# Substitutions in a minibinder against nucleoside 2-deoxyribosyltransferase

The target is nucleoside 2-deoxyribosyltransferase from Paenibacillus larvae.

Target sequence: MLPCLVVMAETGPFPQGFHGQLAMTLQECGYKASSLLIESNGSFEKINEQEPESAFIKDQMEQAELVLFDFTLPSPNSYYSAGLARGLGCKTVYSIREGELAESPSWVRRNSPMVWSSPEDFLELLQEKLHLLEEEEDAVQSV

Starting binder sequence: NKEIIEDMYQLLGYLKIGAEKLKEEKKKGNKKKRRKRIKKLKKYVQEKFPDYYVIFVEYLEEKLQ

Backbone model:
């Protein structure tokens, strides 16, 4: 299975148990969630127990075949992490709840984000997005 | 404004990786790659954050000494 790094808020729009459902959906698409970076005023404490937070995130991105960002409840760290991914040339998928799209940065909106309305819709859109990316990669390689 | 601050955080992440690659390229003596990367970084800052361009260039030149 291909490693996938997930960057999203722990609290807010996502129900209890969503991260487990997300991990299962990724697995069905051939990805393994290698790490969940959860944003809150204390979310990085678990990640930082052994390493500086930025070094850990960079190491995870270097190993990941995909980085999934949700920008519904963003923080400075989510934007910083997107910059790291851009600098490293990571394959990325952006997502955002439709109510927050208009206020999001232009670089989020220009990156073809999954615009979701419910957690169930998120998972369906993710499956479709990953299948489209897989088809695009197969077509490029076969040429 | 809020959009500028959000863009600044993304820029900081991008520049962190750029700075690390410049350091590696200097260590390996890859002058051509290093020069291309500096030009790319300067262009990005000028396009996205023109008010910080002069400060960025001064900082970059100081670190490249």
């Amino acid at each position: 299975m291909l490693p996938c790094l997930v960057v999203m808020a722990e609290t807010g729009p996502f129900p209890q148990g969503f991260h487990g459902q997300l991990a299962m959906t990724l697995q069905e698409c051939g990805y393994k969630a290698s790490s969940l970076l959860i944003e809150s005023n204390g979310s990085f404490e678990k990640i930082n127990e052994q390493e500086p937070e930025s070094a850990f995130i960079k190491d995870q991105m270097e190993q990941a075949e995909l980085v999934l960002f949700d920008f519904t409840l963003p923080s400075p760290n989510s934007y910083y992490s997107a910059g790291l991914a851009r600098g490293l040339g990571c394959k990325t998928v952006y997502s955002i709840r439709e109510g927050e799209l208009a206020e999001s940065p232009s670089w989020v909106r220009r990156n073809s984000p999954m615009v979701w309305s419910s957690p169930e819709d998120f998972l369906e859109l993710l499956q479709e997005k990953l299948h489209l990316l897989e088809e695009e990669e197969d077509a490029v390689q076969s040429v | 404004n809020k959009e500028i601050i959000e863009d600044m955080y993304q820029l900081l992440g991008y520049l962190k990786i750029g700075a690390e690659k410049l350091k590696e390229e200097k260590k390996k003596g890859n002058k051509k790659k290093r020069r291309k990367r500096i030009k790319k970084l300067k262009k990005y800052v000028q396009e996205k954050f023109p008010d910080y361009y002069v400060i960025f260039v001064e900082y970059l030149e100081e670190k490249l000494q």

All structures and outcomes here are computed rather than measured, and real binding may differ.

## The N-terminal end of binder helix 1

The first variant, E6A, is predicted to bind much more tightly than the starting design. In the binder's first helix, E6 lies against target Y79 and P105 and forms a hydrogen bond with Y79. Alanine gives up that bond but still touches both rings. A small, helix-favoring side chain probably suits this spot better than a carboxylate, which is costly to withdraw from water. E6A is carried forward, and this variant becomes the incumbent, the design against which new substitutions are made and compared.

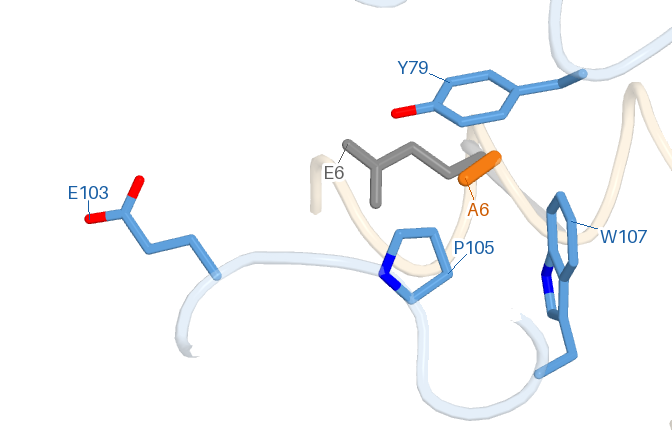
E6A, with the old side chain in gray, the new one in orange and target residues Y79, E103, P105 and W107 in blue. In every panel, a dashed line is a polar contact in that particular model; the text goes by what most predictions agree on, which may be fewer bonds.

## Along the binding face of helix 1

E20K is predicted to diminish binding. Binder E20, farther along helix 1, forms a salt bridge with target K58. Lysine still reaches K58 but sets one positive charge beside another, so an attraction presumably becomes a repulsion. The incumbent keeps E20.

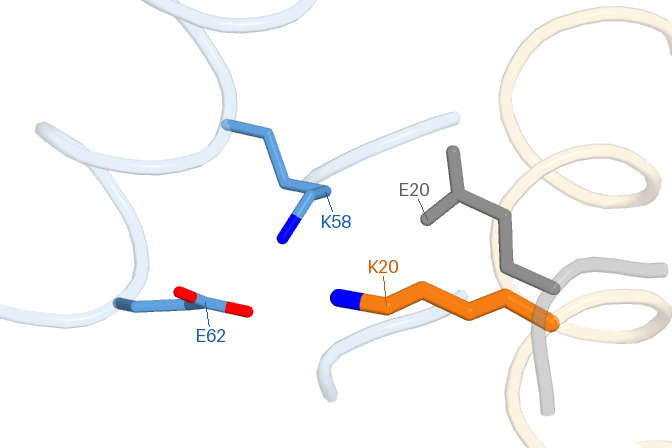
E20K beside target K58 and E62.

Predicted affinity falls with Y9P. The binder's Y9 rests against target P76 and Y79. Proline touches both and adds Y80, while elsewhere binder K48 comes near the similarly charged target R110. Proline lacks the amide hydrogen needed for helical hydrogen bonding and offers less surface than tyrosine, either of which could outweigh the added contact. It is not retained.

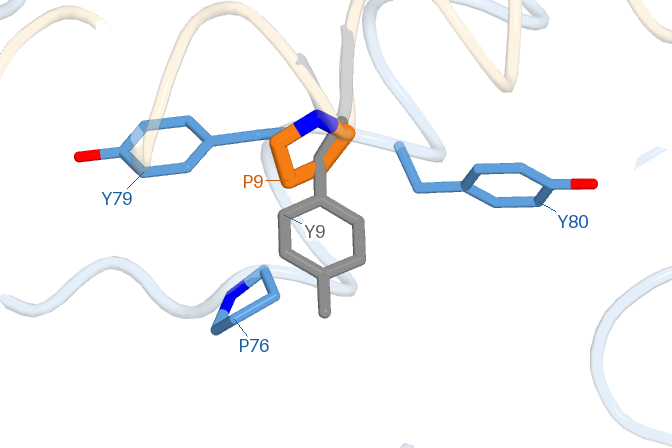
Y9P with target P76, Y79 and Y80.

The K21L variant is predicted to bind more weakly and is set aside. Binder K21 donates a hydrogen bond to the backbone of target G87. Leucine has no side-chain donor and only grazes that glycine, which suggests that the lysine's reach and polar tip both matter here.

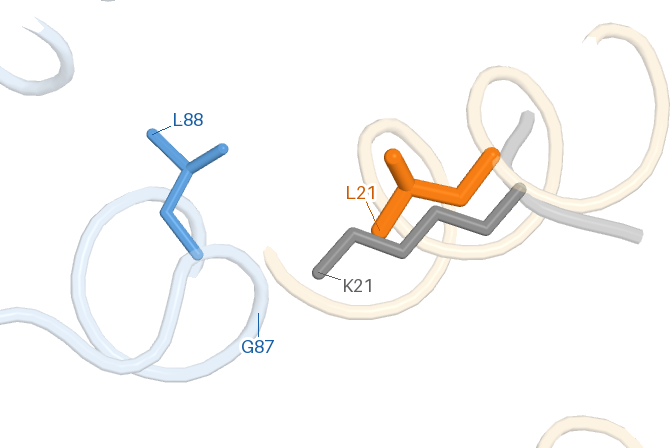
K21L near target G87 and L88.

Y9I also lowers predicted affinity, so the tyrosine stays. Isoleucine keeps the contacts with target P76 and Y79 and reaches Y80. Binder E20, however, loses its close packing with target K58. The branched side chain may seat the helix a little differently in this design, although the contacts do not establish a cause.

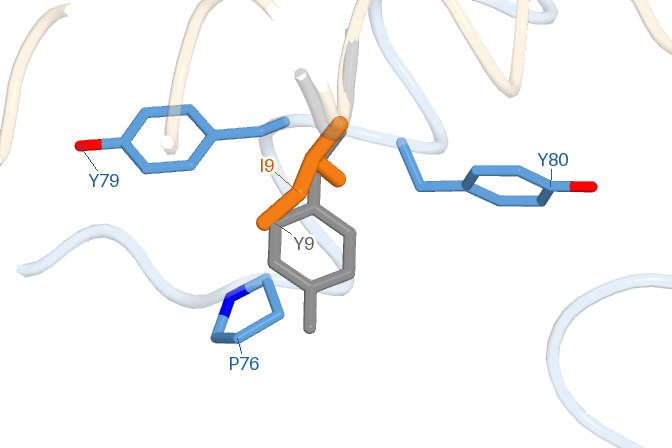
Y9I with target P76, Y79 and Y80.

With Y14Q, the binder is predicted to bind more weakly. Its Y14 covers G83, R86 and G87 on a target helix, and its backbone forms a hydrogen bond with that of G83. Glutamine preserves everything except the contact with G87. Glycines leave a flat stretch of helix surface, which a broad ring probably covers better than a narrow, flexible chain. Y14 is kept.

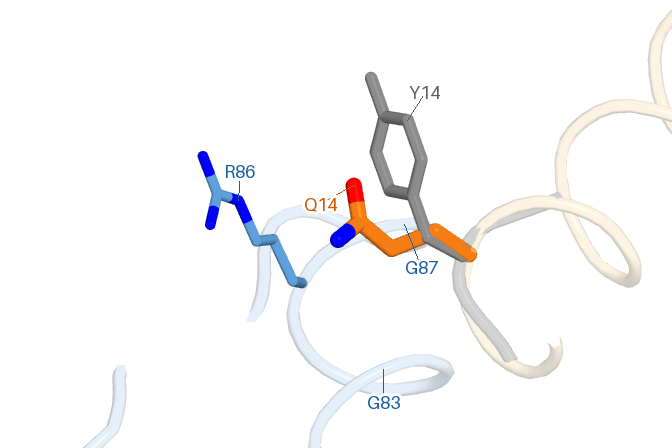
Y14Q against target G83, R86 and G87.

K16M leaves predicted affinity essentially unchanged. Binder K16 and the methionine that replaces it both lie against target L84. The hydrocarbon portion of lysine apparently supplies this contact as well as a nonpolar side chain does. The incumbent stands.

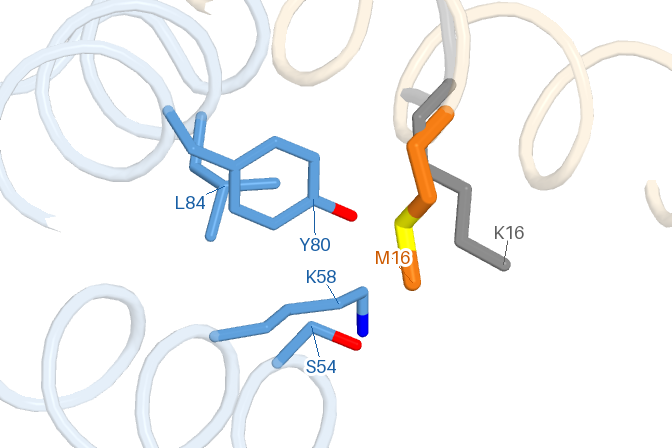
K16M with target S54, K58, Y80 and L84.

Y9A is predicted to diminish binding and is dropped. Alanine at this binder position still touches target P76 and Y79, just as tyrosine does. Its methyl group can bury much less of those rings, which likely explains the loss. Having the same neighbors need not mean covering them equally well.

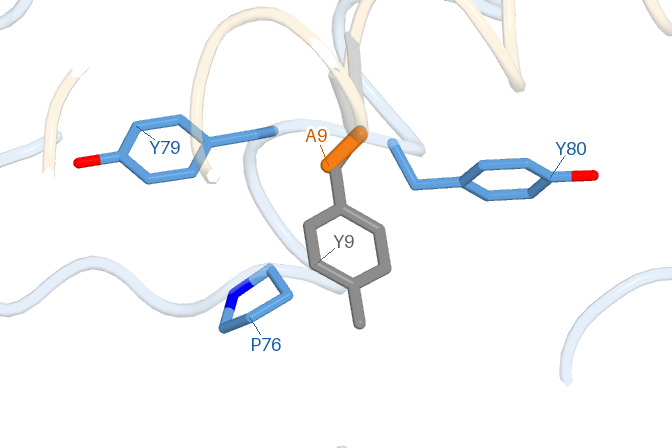
Y9A with target P76, Y79 and Y80.

## The middle of helix 1 and the binder's C-terminus

Predicted affinity rises sharply with Q10F. Binder Q10 contacts target G83 and W107, and phenylalanine extends this set to A82 and R86. Binder F49, in a loop, now meets target W107 as well. The ring appears to fill a largely nonpolar site between the target helix and the tryptophan, forming an aromatic cluster that glutamine cannot provide. The incumbent becomes E6A/Q10F.

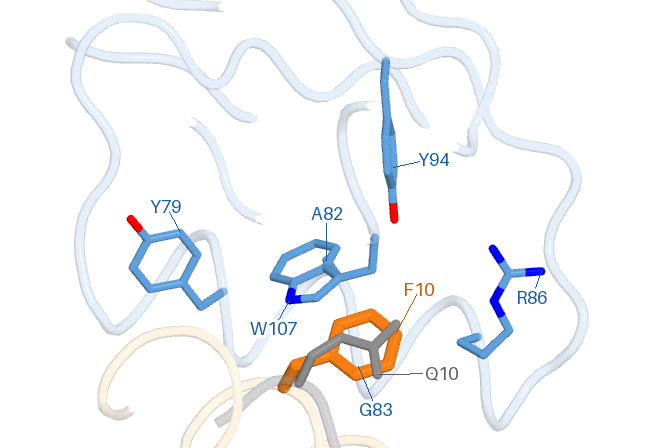
Q10F among target Y79, A82, G83, R86, Y94 and W107.

Q65N makes no appreciable difference to predicted binding. This is the binder's C-terminal residue, and neither glutamine nor asparagine keeps a lasting contact with the target. Little effect is expected from shortening an amide side chain outside the interface, and Q65 remains.

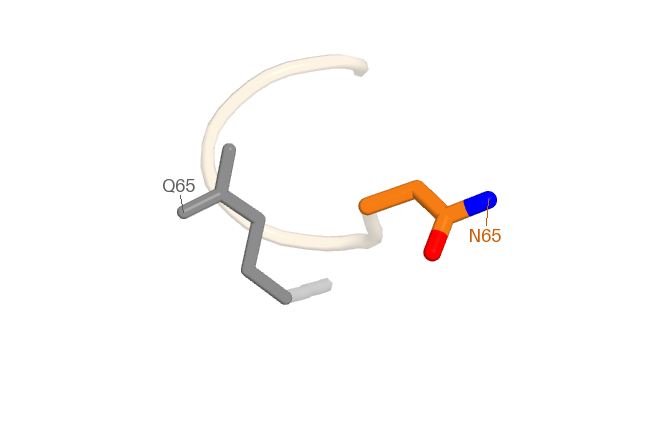
Q65N, with no target residue near enough to be drawn.

L12Q is predicted to boost binding. Leucine and glutamine at this position in helix 1 both lie against target Y80, and no new hydrogen bond appears, so the contacts do not explain the gain. One possibility is that the site is partly exposed, allowing glutamine to touch the ring while its amide stays in water. The substitution is carried forward, giving E6A/Q10F/L12Q.

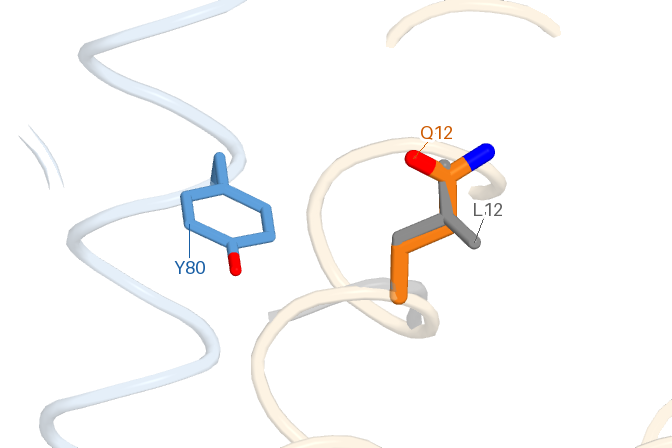
L12Q beside target Y80.

The F10M variant is predicted to bind more weakly than this incumbent. Methionine reaches the same target residues as binder F10, namely A82, G83, R86 and W107. Since glutamine also fares worse than phenylalanine, the site seems to reward a flat, rigid ring over a flexible chain, even a hydrophobic one. F10 is retained.

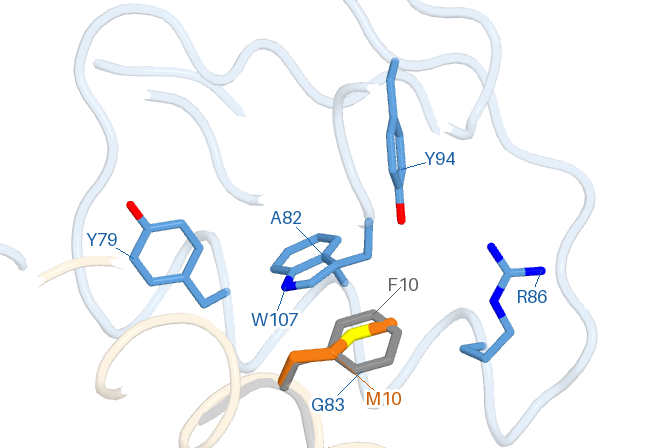
F10M among target Y79, A82, G83, R86, Y94 and W107.

## The target surface around Y79 and G83

Y9I, made this time in the E6A/Q10F/L12Q background, has little effect on predicted affinity. Binder Y9 now contacts target Y80 as well as P76 and Y79, and isoleucine maintains all three. The earlier penalty does not recur, perhaps because the helix is now better anchored by its other residues. A substitution's effect can thus depend on the design that receives it. With no gain, the tyrosine stays.

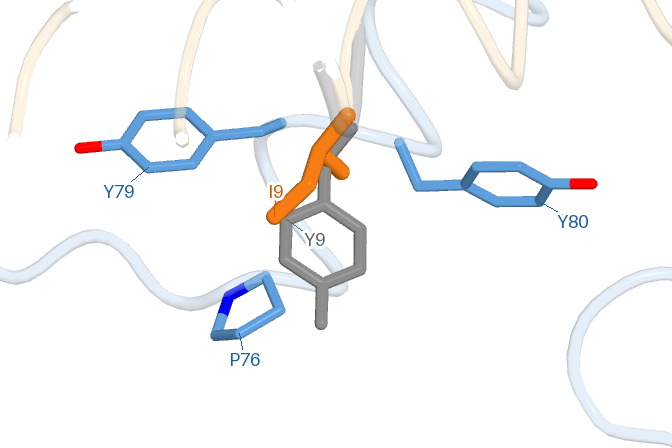
Y9I with target P76, Y79 and Y80.

Y14F is predicted to diminish binding. Phenylalanine preserves the binder's backbone hydrogen bond to target G83 and its contacts with G83, R86 and G87, so these offer no explanation. Only the hydroxyl is removed, and it may contribute through solvation or the local polar environment. Because glutamine is also unfavorable, both the ring and the hydroxyl appear useful, and Y14 is kept.

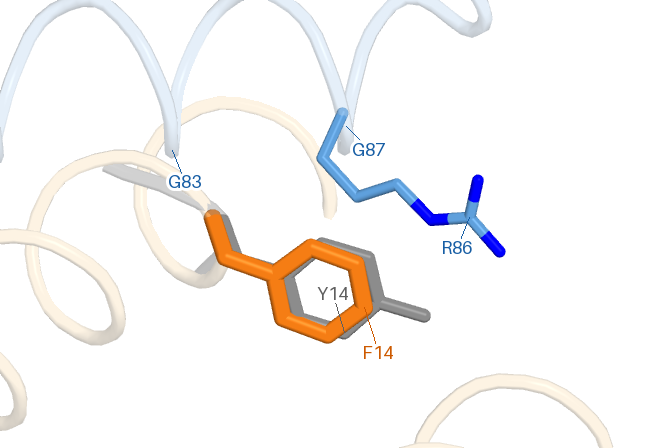
Y14F against target G83, R86 and G87.

Predicted affinity falls steeply with A6I, which is discarded. Like binder A6, isoleucine touches target Y79 and P105. However, binder E3 loses its contact with P105 and its hydrogen bonds to target S106, including the one to the backbone. Binder E20 regains close contact with target K58, evidently without making up the loss. The bulkier side chain may push the start of the helix away from the target. Taken with E6A, this points to small size as the main requirement at position 6.

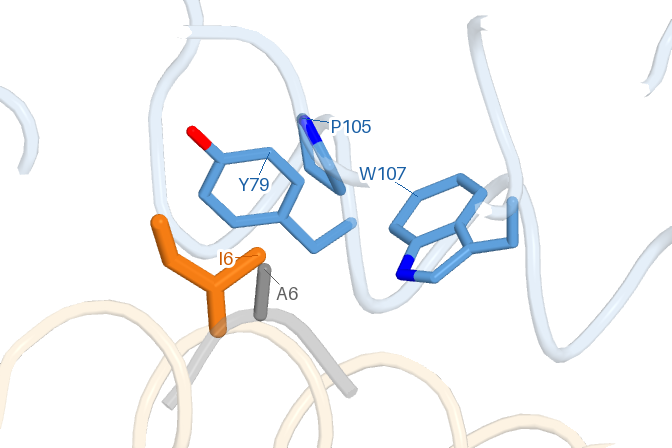
A6I with target Y79, P105 and W107.

The Y9F variant is predicted to bind about as tightly as the incumbent and does not replace it. Phenylalanine matches binder Y9 in contacting target P76, Y79 and Y80. The hydroxyl seems dispensable here, in contrast to position 14, and in this background a sizeable hydrophobic side chain appears sufficient.

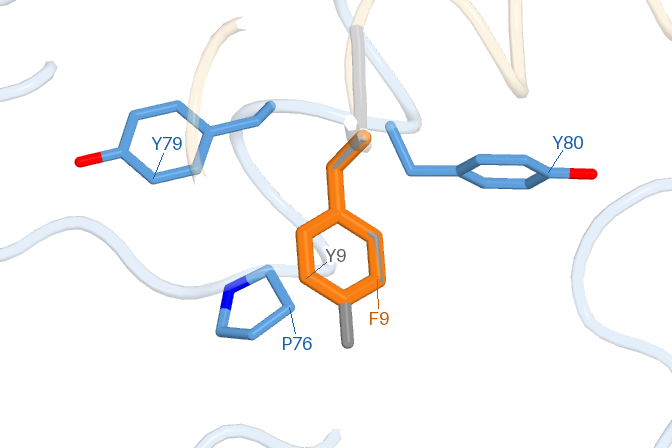
Y9F with target P76, Y79 and Y80.

## Binder contacts along the target helix from Y80 to R86

G13S is predicted to bind more weakly. Binder G13, in helix 1, only brushes target Y80, G83 and L84. Serine presses against all three and forms hydrogen bonds to the backbone of Y80 and L84. At the same time, binder Y14 loses its backbone hydrogen bond to target G83, and binder K16 loses contact with L84. Even a small side chain seems to wedge the helices apart, costing more than its new bonds return. The glycine stays.

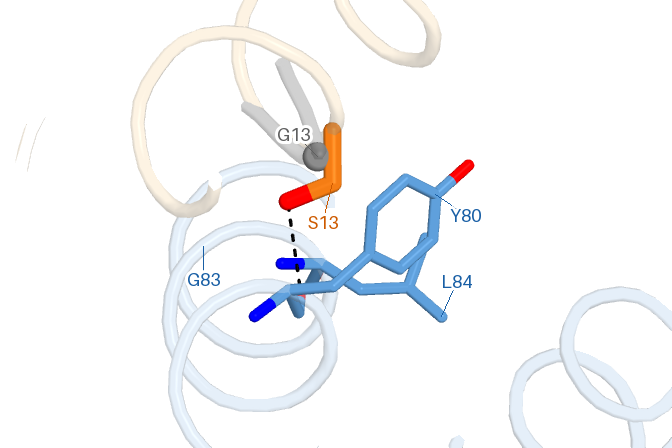
G13S facing target Y80, G83 and L84.

Y44A is predicted to diminish binding greatly. Y44 extends from the binder's second helix to lie against target R86, whereas alanine makes no persistent contact with the target. An aromatic ring is a good partner for arginine, with its long chain and flat, charged tip. The size of the loss suggests that this contact is important, although the tyrosine may also support the binder's own fold. Y44 is retained.

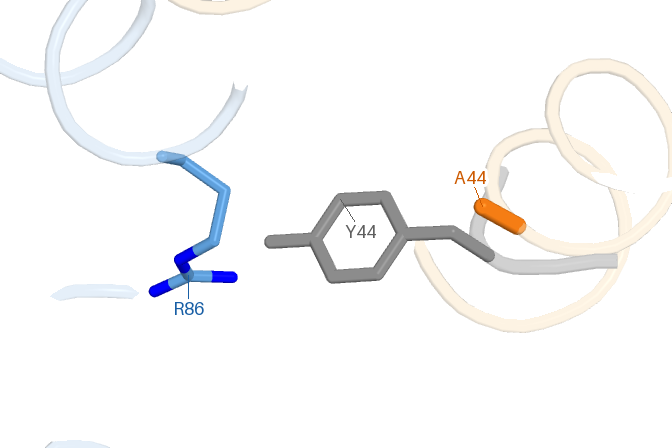
Y44A near target R86.

With G13D, predicted affinity falls sharply. Binder G13 sits lightly against target Y80, G83 and L84, but with aspartate the complex cannot be modelled reliably, so no new contacts can be assigned. The serine variant suggests that there is little room here, and aspartate would add both bulk and a charge that is hard to bury. It is not adopted.

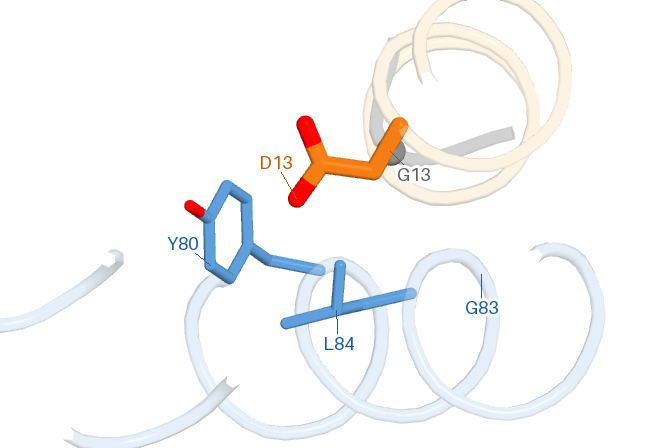
G13D with target Y80, G83 and L84.

## The resulting interface

The best design overall is E6A/Q10F/L12Q. It is predicted to bind much more tightly than the starting design, and its interface is modelled with confidence.

Final binder sequence: NKEIIADMYFLQGYLKIGAEKLKEEKKKGNKKKRRKRIKKLKKYVQEKFPDYYVIFVEYLEEKLQ

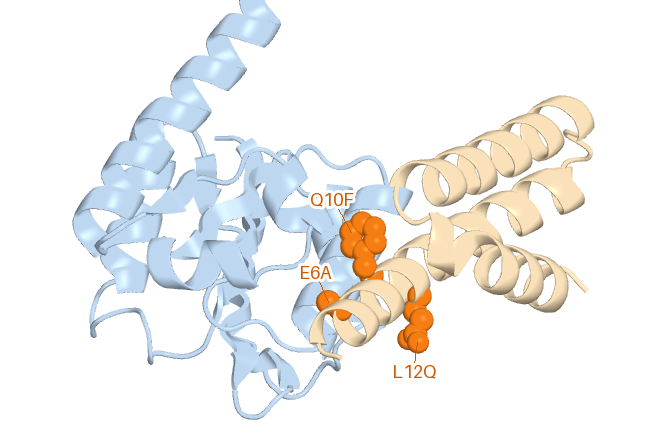
The final complex, with the target in pale blue, the binder in pale orange and the side chains that differ from the start as orange spheres.

## What the target favors

The predictions favor a binder helix lying close along the target's P76 to L88 surface, with small side chains where space appears tight. These are alanine at binder position 6, facing target Y79 and P105, and glycine at 13, facing Y80, G83 and L84. Aromatic residues carry much of the remaining interface: phenylalanine at 10 between the target helix and W107, tyrosine at 14 over G83 and G87, and tyrosine at 44 against R86. Position 9 favors a large hydrophobic residue, with tyrosine, phenylalanine and isoleucine comparable in the final background.

Among polar residues, the predictions favor binder E20 opposite target K58, K21 as a donor to the backbone of target G87, and glutamine over leucine at 12. Position 16 accepts lysine or methionine, and 65 either glutamine or asparagine. In the final model, binder E3 and D7 form hydrogen bonds with target S106 and W107, respectively, and K48 forms a backbone hydrogen bond with target R110. Binder I17 contacts target K58, L84, G87 and L88, and F49 meets W107. These five binder positions are not varied, so their preferences remain unknown.

The predictions disfavor bulk or negative charge at binder positions 6 and 13, proline or alanine at 9, a positive charge at 20 and leucine at 21. They also disfavor giving up the rings at 10, 14 and 44 or the hydroxyl at 14. Added contacts at one position are a poor trade when they cost the neighboring residues their hold on the target.